# Shaping an antibody against ribosomal protein S14

The target was 30S ribosomal protein S14 from Bifidobacterium callimiconis, or possibly one domain of it. The site we will look at combined helical surfaces with neighboring loops, and offered a mixture of aromatic, aliphatic and charged side chains.

Target sequence: MTWEKSNEEYQNTVSTFPFTLRNGDSFPNNMSDDGGKSTLYAEGWGQDQAYFYWECSTERYILDNHQTDSAGTQEALNDLRKMTETNWYKTYIEDPDNNFVNDVITPAGLGDVSMLQEFYQSDCIWYRKINNIN

The binder was an antibody Fv, with a heavy chain (HC) and a light chain (LC).

Starting sequences: VH: EVQLLESGGGLVQPGGSLRLSCAASGFTLSDYTISWVRQAPGKGLEWVSAIIGRRRIFYYADSVKGRFTISRDNSKNTLYLQMNSLRAEDTAVYYCARLYFKDGKLFFLWGRGTLVTVSS VL: QSVLTQPPSVSAAPGQKVTISCSGSSSNSITDDVSWYQQLPGTAPKLLIYDNNKRPSGIPDRFSGSKSGTSATLGITGLQTGDEADYYCGTISDSAFIWVFGGGTKLTVL

Here is the predicted structure of the unmutated complex.
């Protein structure tokens, strides 16, 4: 797909997005356009950009607040679990053993956010740049 | 000890096929973006392909699209590059490399490389 | 065809200073995350500079980096014969994880 077609996929996904962003965040109007003019994007790339942006907003909330807001953290972790049950996750994410729940969500619910931090570091570069976070 | 180790390089004729492996140790491959980068003899670095964390979405440079396929076996913590319809211009040392972001900083951790020679 | 432009070679005597430039093209600009790699003969590339101007642990402060708009610069002072290597700049797209490199600069220490 061209960037334009992937961006239409992104915008459609955002328009019906089933979860609420945190931290006062809002979805960008467009997905990132930094792949260059010759870049072709796979089907589902736009959906991934929307879902990962939301995931990053939620992970940031947990990382910032898990020691001071137990109830908000548990609600955020529950939303991440619901994300793993979406048709998007089943279609575009390679996680047949539900390792995100077992290795990331469950430990974070017990106070160990180390794996959640690793995912935030690897997947959230665009999210952090848009929101001016280091 | 975090390490990446490429293997499977060798001599192959034009039009042939070869599968490269990149074994990871000390970390879980699916948590990170992993790239294949190649370097032809006496030339610079060229990005070839990447697999992005847990995603089933892959990227390829235009020069290899349709001929190369990146894949991952999480049970072996190993990344693969299936190279088909090989050409003389595919002759290079192939590196796998991990992109990770720590303490606000981007890092590109390199493997040792494996040589692919495409020659009659 | 490298996406980023570097001079093909530079040279200077031991103890002197060199700079190596890196600039984007009309199709690909340098992002805010420029890194520099040193490749000694027969070895894999090694990270030298990240985030435009920062050094990983173990890299001496005679290596420096800077970025200004559409270009980046690697500076090397107090040149040593062991600095003779190929040097690459690289930048990454934030969302697509596409890595672009310069064509490399061969540093000769005479």
């Amino acid at each position: 797909m061209t960037w334009e077609k992937s961006n239409e996929e992104y915008q459609n996904t955002v328009s019906t997005f089933p979860f609420t962003l945190r931290n006062g965040d809002s979805f960008p109007n467009n997905m990132s356009d930094d792949g260059g003019k010759s870049t072709l994007y796979a089907e589902g790339w736009g959906q991934d950009q929307a879902y990962f942006y939301w995931e990053c907003s939620t992970e940031r909330y947990i990382l910032d607040n898990h020691q001071t807001d137990s109830a908000g953290t548990q609600e955020a972790l529950n939303d991440l679990r619901k994300m793993t049950e979406t048709n998007w996750y089943k279609t575009y994410i390679e996680d047949p053993d539900n390792n995100f729940v077992n290795d990331v969500i469950t430990p974070a619910g017990l106070g160990d956010v180390s794996m959640l931090q690793e995912f935030y570091q690897s997947d959230c570069i665009w999210y952090r740049k848009i929101n001016n976070i280091n | 000890e975090v390490q990446l180790l490429e293997s499977g390089g060798g001599l192959v004729q034009p039009g042939g096929s070869l599968r490269l492996s990149c074994a990871a140790s000390g970390f879980t491959l699916s948590d990170y973006t992993i790239s294949w980068v190649r370097q032809a003899p006496g030339k610079g670095l060229e990005w070839v392909s990447a697999i992005i964390g847990r995603r089933r979405i892959f990227y390829y440079a235009d020069s290899v699209k349709g001929r190369f396929t990146i894949s991952r076996d999480n049970s072996k913590n190993t990344l693969y590059l299936q190279m088909n319809s090989l050409r003389a211009e595919d002759t290079a040392v192939y590196y796998c490399a991990r992109l990770y972001f720590k303490d606000g900083k981007l890092f590109f951790l390199w493997g040792r490389g494996t040589l692919v020679t495409v020659s009659s | 065809q490298s996406v980023l432009t570097q001079p093909p070679s530079v040279s200077a005597a031991p103890g002197q200073k060199v700079t190596i430039s890196c600039s984007g093209s009309s199709s690909n600009s340098i992002t805010d995350d420029v890194s520099w790699y040193q490749q000694l003969p027969g070895t894999a590339p090694k990270l030298l500079i990240y985030d435009n101007n920062k050094r990983p642990s173990g890299i001496p402060d005679r290596f420096s980096g800077s970025k200004s708009g559409t270009s980046a610069t690697l500076g090397i002072t107090g040149l040593q014969t062991g600095d003779e290597a190929d040097y690459y700049c690289g930048t990454i797209s934030d969302s697509a994880f596409i890595w672009v490199f310069g064509g490399g600069t061969k540093l000769t220490v005479l």

Every structure and effect here was computed, with outcomes resting on a prediction model's assessment of the interface and nothing measured. Numbering runs sequentially along each chain, without an antibody numbering scheme. Binder residues carry HC or LC, and unlabeled residues belong to the target. A script chose the substitutions, and each step was compared with the baseline, the best design up to then.

## The binder's hypervariable loops

We began with HC D31T and LC F97Y. The starting antibody had no reliably modelled position on the target, so neither old residue had contacts to describe. My read on this pair: probably a gain in affinity, and it became the baseline. HC T31 lay against E118 and F119, its backbone hydrogen bonded to S122, while LC Y97 rested on W45. Removing a negative charge beside E118 may have helped, but the two substitutions were not separated.

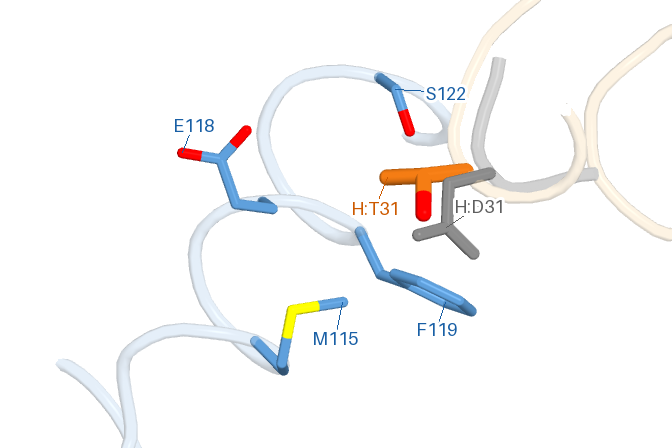
HC D31T near target M115, E118, F119 and S122, with the old side chain gray, the new one orange and target residues blue. Each close-up shows one of several predicted models, with close polar atoms joined by dashes; the text goes by what most predictions agree on, which may be fewer bonds.

Now consider HC R56T. The arginine lay along Y92, I93 and E94, pairing backbones with Y92 and hydrogen bonding to the backbone of I93. Predicted affinity was raised, and the substitution was kept. Threonine preserved the packing and backbone pairing, while the other hydrogen bond moved to the backbone of Y92. A short, beta-branched residue plausibly suited this strand-like arrangement better than a long, flexible one.

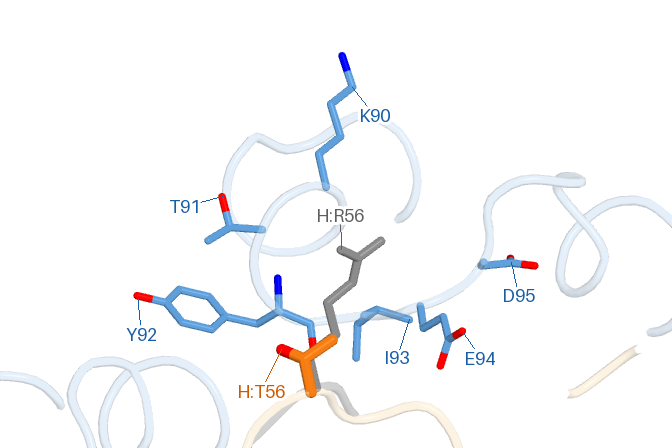
HC R56T beside target Y92, I93 and E94.

## Around target D34, W45 and E118

Step 3 combined LC S93W and LC A96Y. The serine touched D34, and the alanine touched D34 and W45, with a backbone hydrogen bond to D34. Predicted affinity for this variant went down. The tryptophan reached to K37, the tyrosine only grazed S32, and neighboring LC S95 lost its hydrogen bond to D34. Together, the two large rings probably pushed the loop out of place.

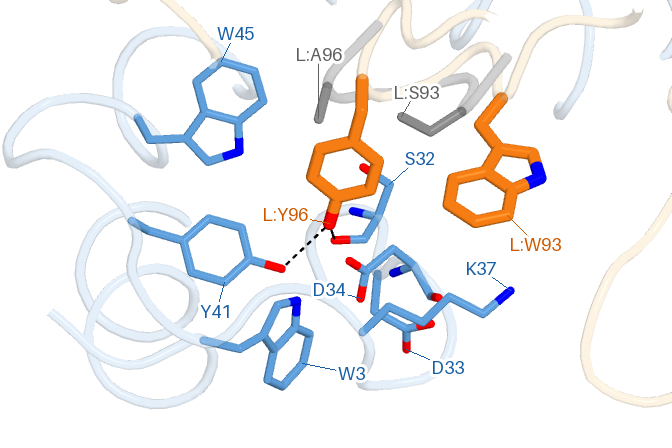
LC S93W and LC A96Y among target S32, D34, K37, Y41 and W45.

Next came HC Y32R, replacing a tyrosine that hydrogen bonded to E118. In terms of predicted binding, this was a long way backward from the baseline. Arginine did form a salt bridge with E118, but HC T31 lost its contacts with E118 and S122, and HC R54 lost its hydrogen bond to Y89. The new charge pair apparently could not pay for rearranging the loops around it.

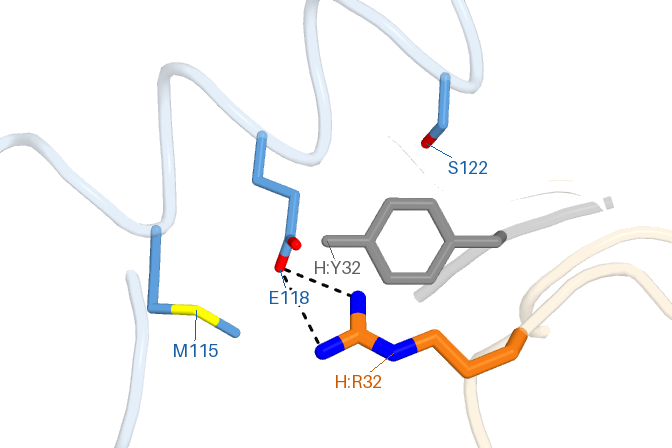
HC Y32R near target M115, E118 and S122.

Step 5 paired LC S93G with LC D94P. The serine lay against D34, while the aspartate touched W126 and K129 and sat close to the like charge of D34. The predicted outcome was a loss of affinity. Glycine scarcely reached D34, and proline packed there in place of W126 and K129. Giving up those contacts, or changing the loop's backbone preferences, may have outweighed any relief from repulsion.

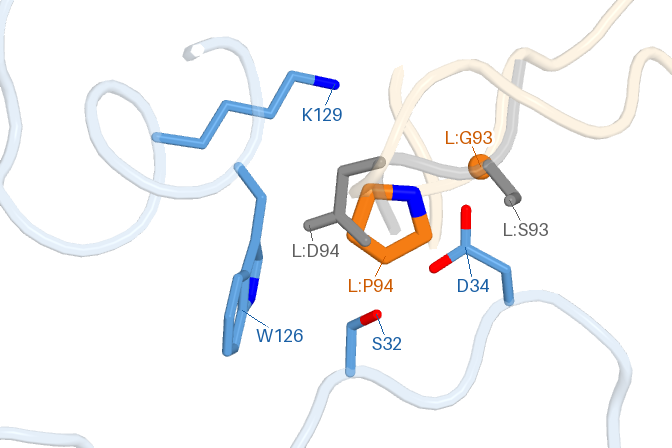
LC S93G and LC D94P near target S32, D34, W126 and K129.

Then came LC A96L, at the alanine that touched D34 and W45. Here the model expected binding to rise, and this became the baseline. Leucine kept those contacts, including the backbone hydrogen bond to D34, and also reached Y41. It seemed to fill spare room beside two aromatic residues. The earlier tyrosine may have been too bulky, although it had come with another substitution.

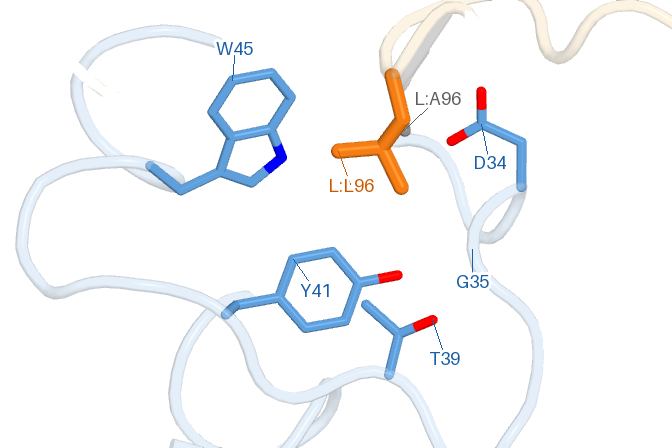
LC A96L beside target D34, Y41 and W45.

## Target I125 and its neighbors

Step 7 brought HC F101L and LC D94F. The HC phenylalanine rested on I125. The LC aspartate now had a backbone hydrogen bond to D34, packing against W126 and K129, and a salt bridge with K129. My reading of the prediction: probably higher affinity, so both were carried forward.

HC L101 packed against I125 and R128, and its backbone hydrogen bonded to Q121 and R128. LC F94 kept the bond to D34 and covered I125, W126 and K129, while LC D33 took up a salt bridge with K129. Better backbone pairing and broader nonpolar contact were both plausible contributors, and neither substitution could claim the credit alone.

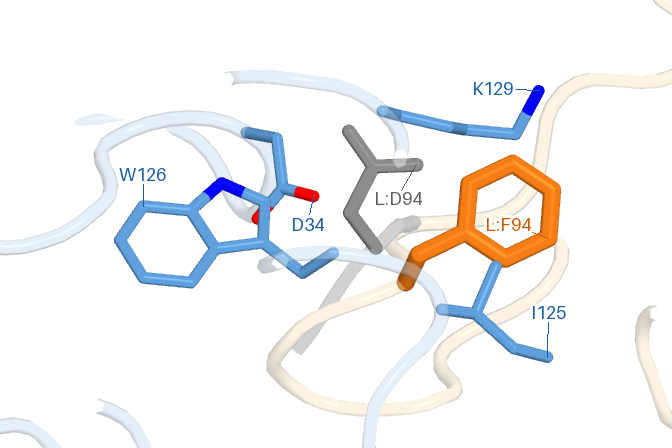
LC D94F against target D34, I125, W126 and K129.

## From target D95 across to K129

Take HC R54M with LC S93T. The arginine was well connected: it packed against I93, F100 and F119, hydrogen bonded to Y89, paired backbones with E94 and formed a salt bridge with D95. The serine touched D34 and hydrogen bonded to it. Relative to the baseline, predicted affinity was lowered. Methionine retained some packing and the backbone pairing, but lost the links to Y89 and the charge of D95. Threonine lost the hydrogen bond to D34, so polar losses on either chain could have been responsible.

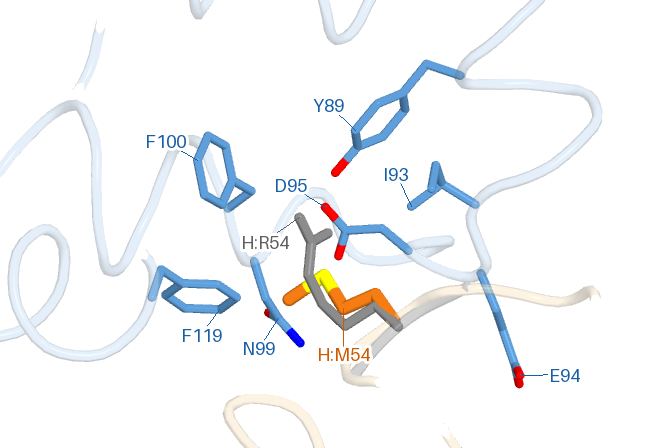
HC R54M among target Y89, I93, E94, D95, F100 and F119.

Step 9 tried HC T33V and HC R54P. The threonine's backbone hydrogen bonded to S122, and the arginine held the network just described. Predicted affinity fell sharply, and the model could no longer place the antibody with confidence. Proline lacks both the charge and a backbone NH, and valine lacks threonine's hydroxyl, but no contacts were available to test either explanation.

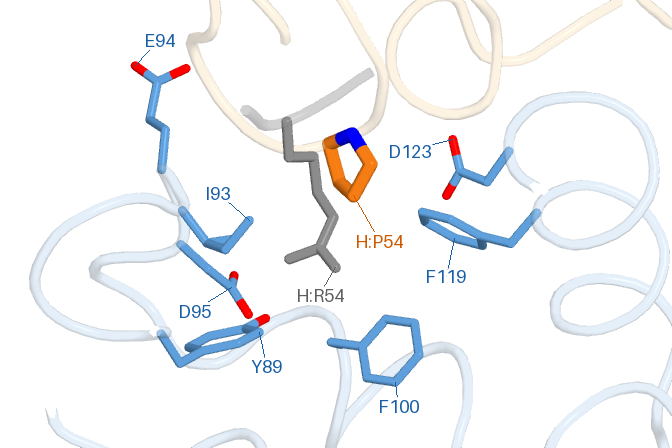
HC R54P, laid onto the earlier design's pose, near target Y89, E94, D95 and F119.

We then had LC Y97L. By this point, the tyrosine hydrogen bonded to the backbone of S122. For predicted binding, the substitution was a setback. Leucine made no consistent contact with the target, and HC Y59 lost its packing on Y41. Tyrosine's reach and hydroxyl probably both mattered.

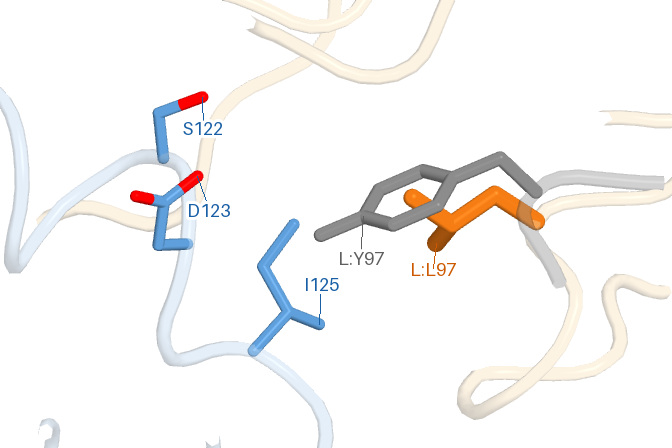
LC Y97L near target S122, D123 and I125.

Step 11 joined HC T33S to LC F94N. The threonine supplied its backbone bond to S122, and the phenylalanine covered I125, W126 and K129. The prediction was a large loss of affinity. Serine hardly met S122. Asparagine kept the backbone bond to D34 and still touched I125 and W126, but no longer K129. A looser HC loop, a smaller nonpolar surface, or both may have been the cause.

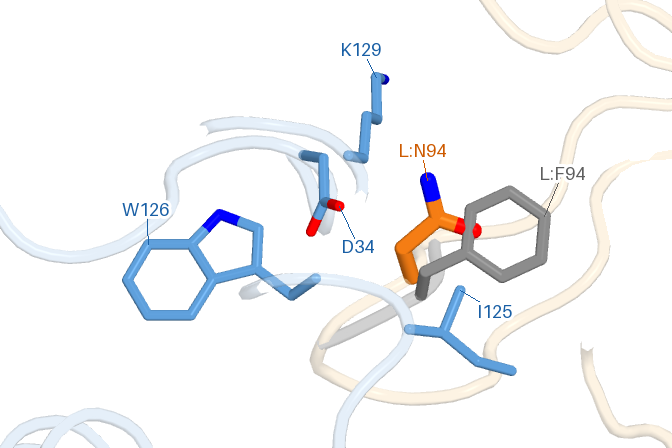
LC F94N beside target D34, I125, W126 and K129.

Next were HC R54I and HC Y59W. The arginine linked Y89, E94 and D95, while the tyrosine lay on Y41 and W45. The model expected binding to fall steeply, and no dependable arrangement of the complex emerged. Isoleucine could not supply arginine's polar interactions, and tryptophan might have crowded its neighbors, but their separate effects remained unknown.

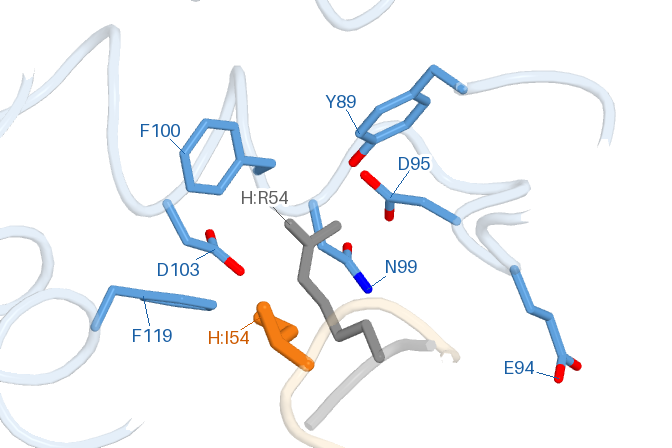
HC R54I near target Y89, E94, D95, F100 and F119.

## Facing target S122 and I125

Step 13 was HC L99R, at a leucine that packed on I125. My read here: probably a large drop in affinity. Arginine only brushed I125, and both HC Y32 and HC T33 lost contacts with S122. A charged group likely fitted poorly in this nonpolar spot and disturbed the adjacent loop.

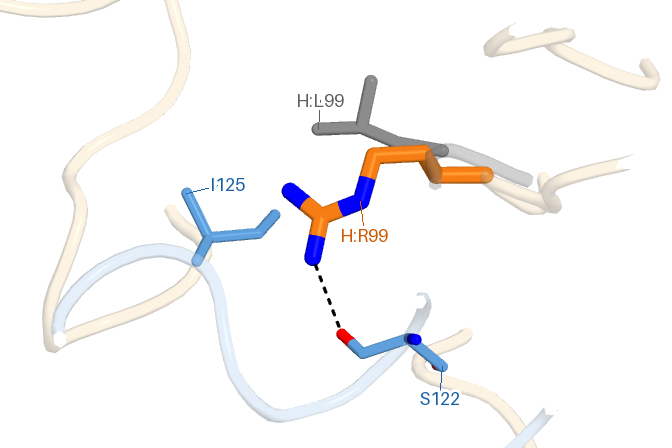
HC L99R beside target S122 and I125.

Now consider HC L99F, replacing that same leucine against I125. Predicted affinity was neither appreciably raised nor lowered, so the baseline kept leucine. Phenylalanine packed on I125 too. This position appeared to need a hydrophobic side chain, with no evident reward for extra size.

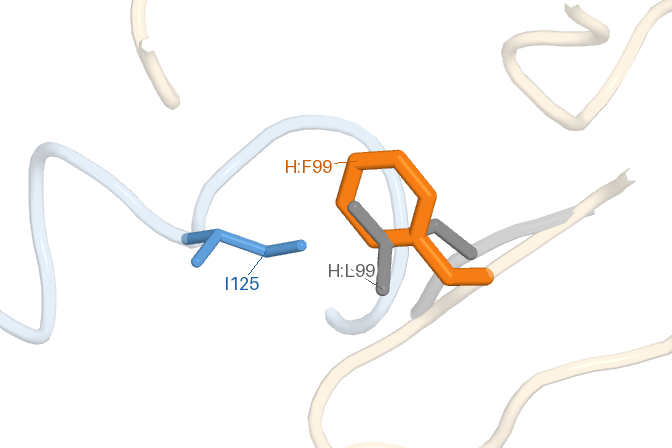
HC L99F against target I125.

Step 15 was HC T33L, at the threonine whose backbone bonded to S122. Predicted affinity went down a long way. Leucine made only glancing contact with S122, HC I52 came off W45, and HC R54 traded its salt bridge with D95 for others with E55 and D123. Since the original bond came from the backbone, threonine's role was probably to hold the local shape. That would also fit the serine and valine variants, though each carried a second substitution.

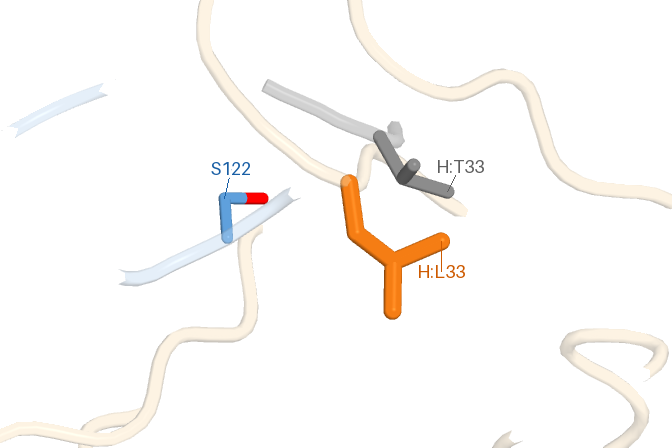
HC T33L beside target S122.

## The whole interface

The best design was the one from step 7, carrying HC D31T, R56T and F101L, and LC D94F, A96L and F97Y. Its predicted binding was far better than the start's, and its interface was modelled with confidence.

Final sequences: VH: EVQLLESGGGLVQPGGSLRLSCAASGFTLSTYTISWVRQAPGKGLEWVSAIIGRRTIFYYADSVKGRFTISRDNSKNTLYLQMNSLRAEDTAVYYCARLYLKDGKLFFLWGRGTLVTVSS VL: QSVLTQPPSVSAAPGQKVTISCSGSSSNSITDDVSWYQQLPGTAPKLLIYDNNKRPSGIPDRFSGSKSGTSATLGITGLQTGDEADYYCGTISFSLYIWVFGGGTKLTVL

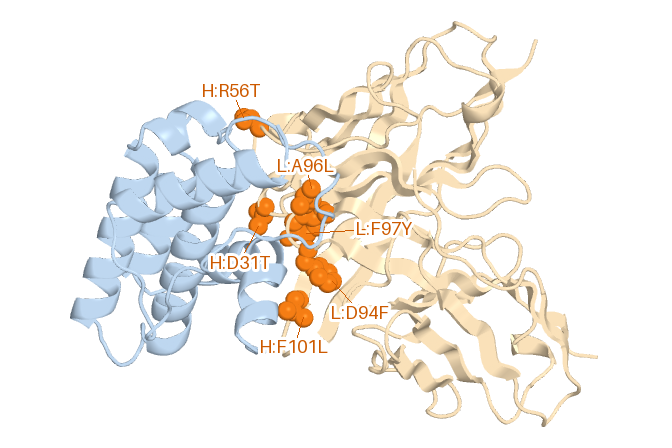
The final complex, with the target pale blue, the binder pale orange and side chains that differ from the start as orange spheres.

So what did this target want? The predictions favored hydrophobic side chains at its nonpolar patches: leucine at LC 96 beside Y41 and W45, and leucine or phenylalanine at HC 99 on I125. As a pair, they also favored HC L101 and LC F94 along the helix bearing I125.

The favored polar contacts were specific. HC T56 followed the backbone at Y92, and HC T31, Y32 and T33 met the helix at E118 and S122, with LC Y97 reaching the same helix. Arginine at HC 54 and serine at LC 93 stayed in the best design, bonding to Y89 and D95 and to D34 respectively, though neither was replaced on its own.

The predictions argued against arginine at HC 32 or HC 99, leucine at HC 33 or LC 97, and paired large rings beside D34. A new salt bridge was no guarantee of progress when the surrounding packing and backbone hydrogen bonds gave way.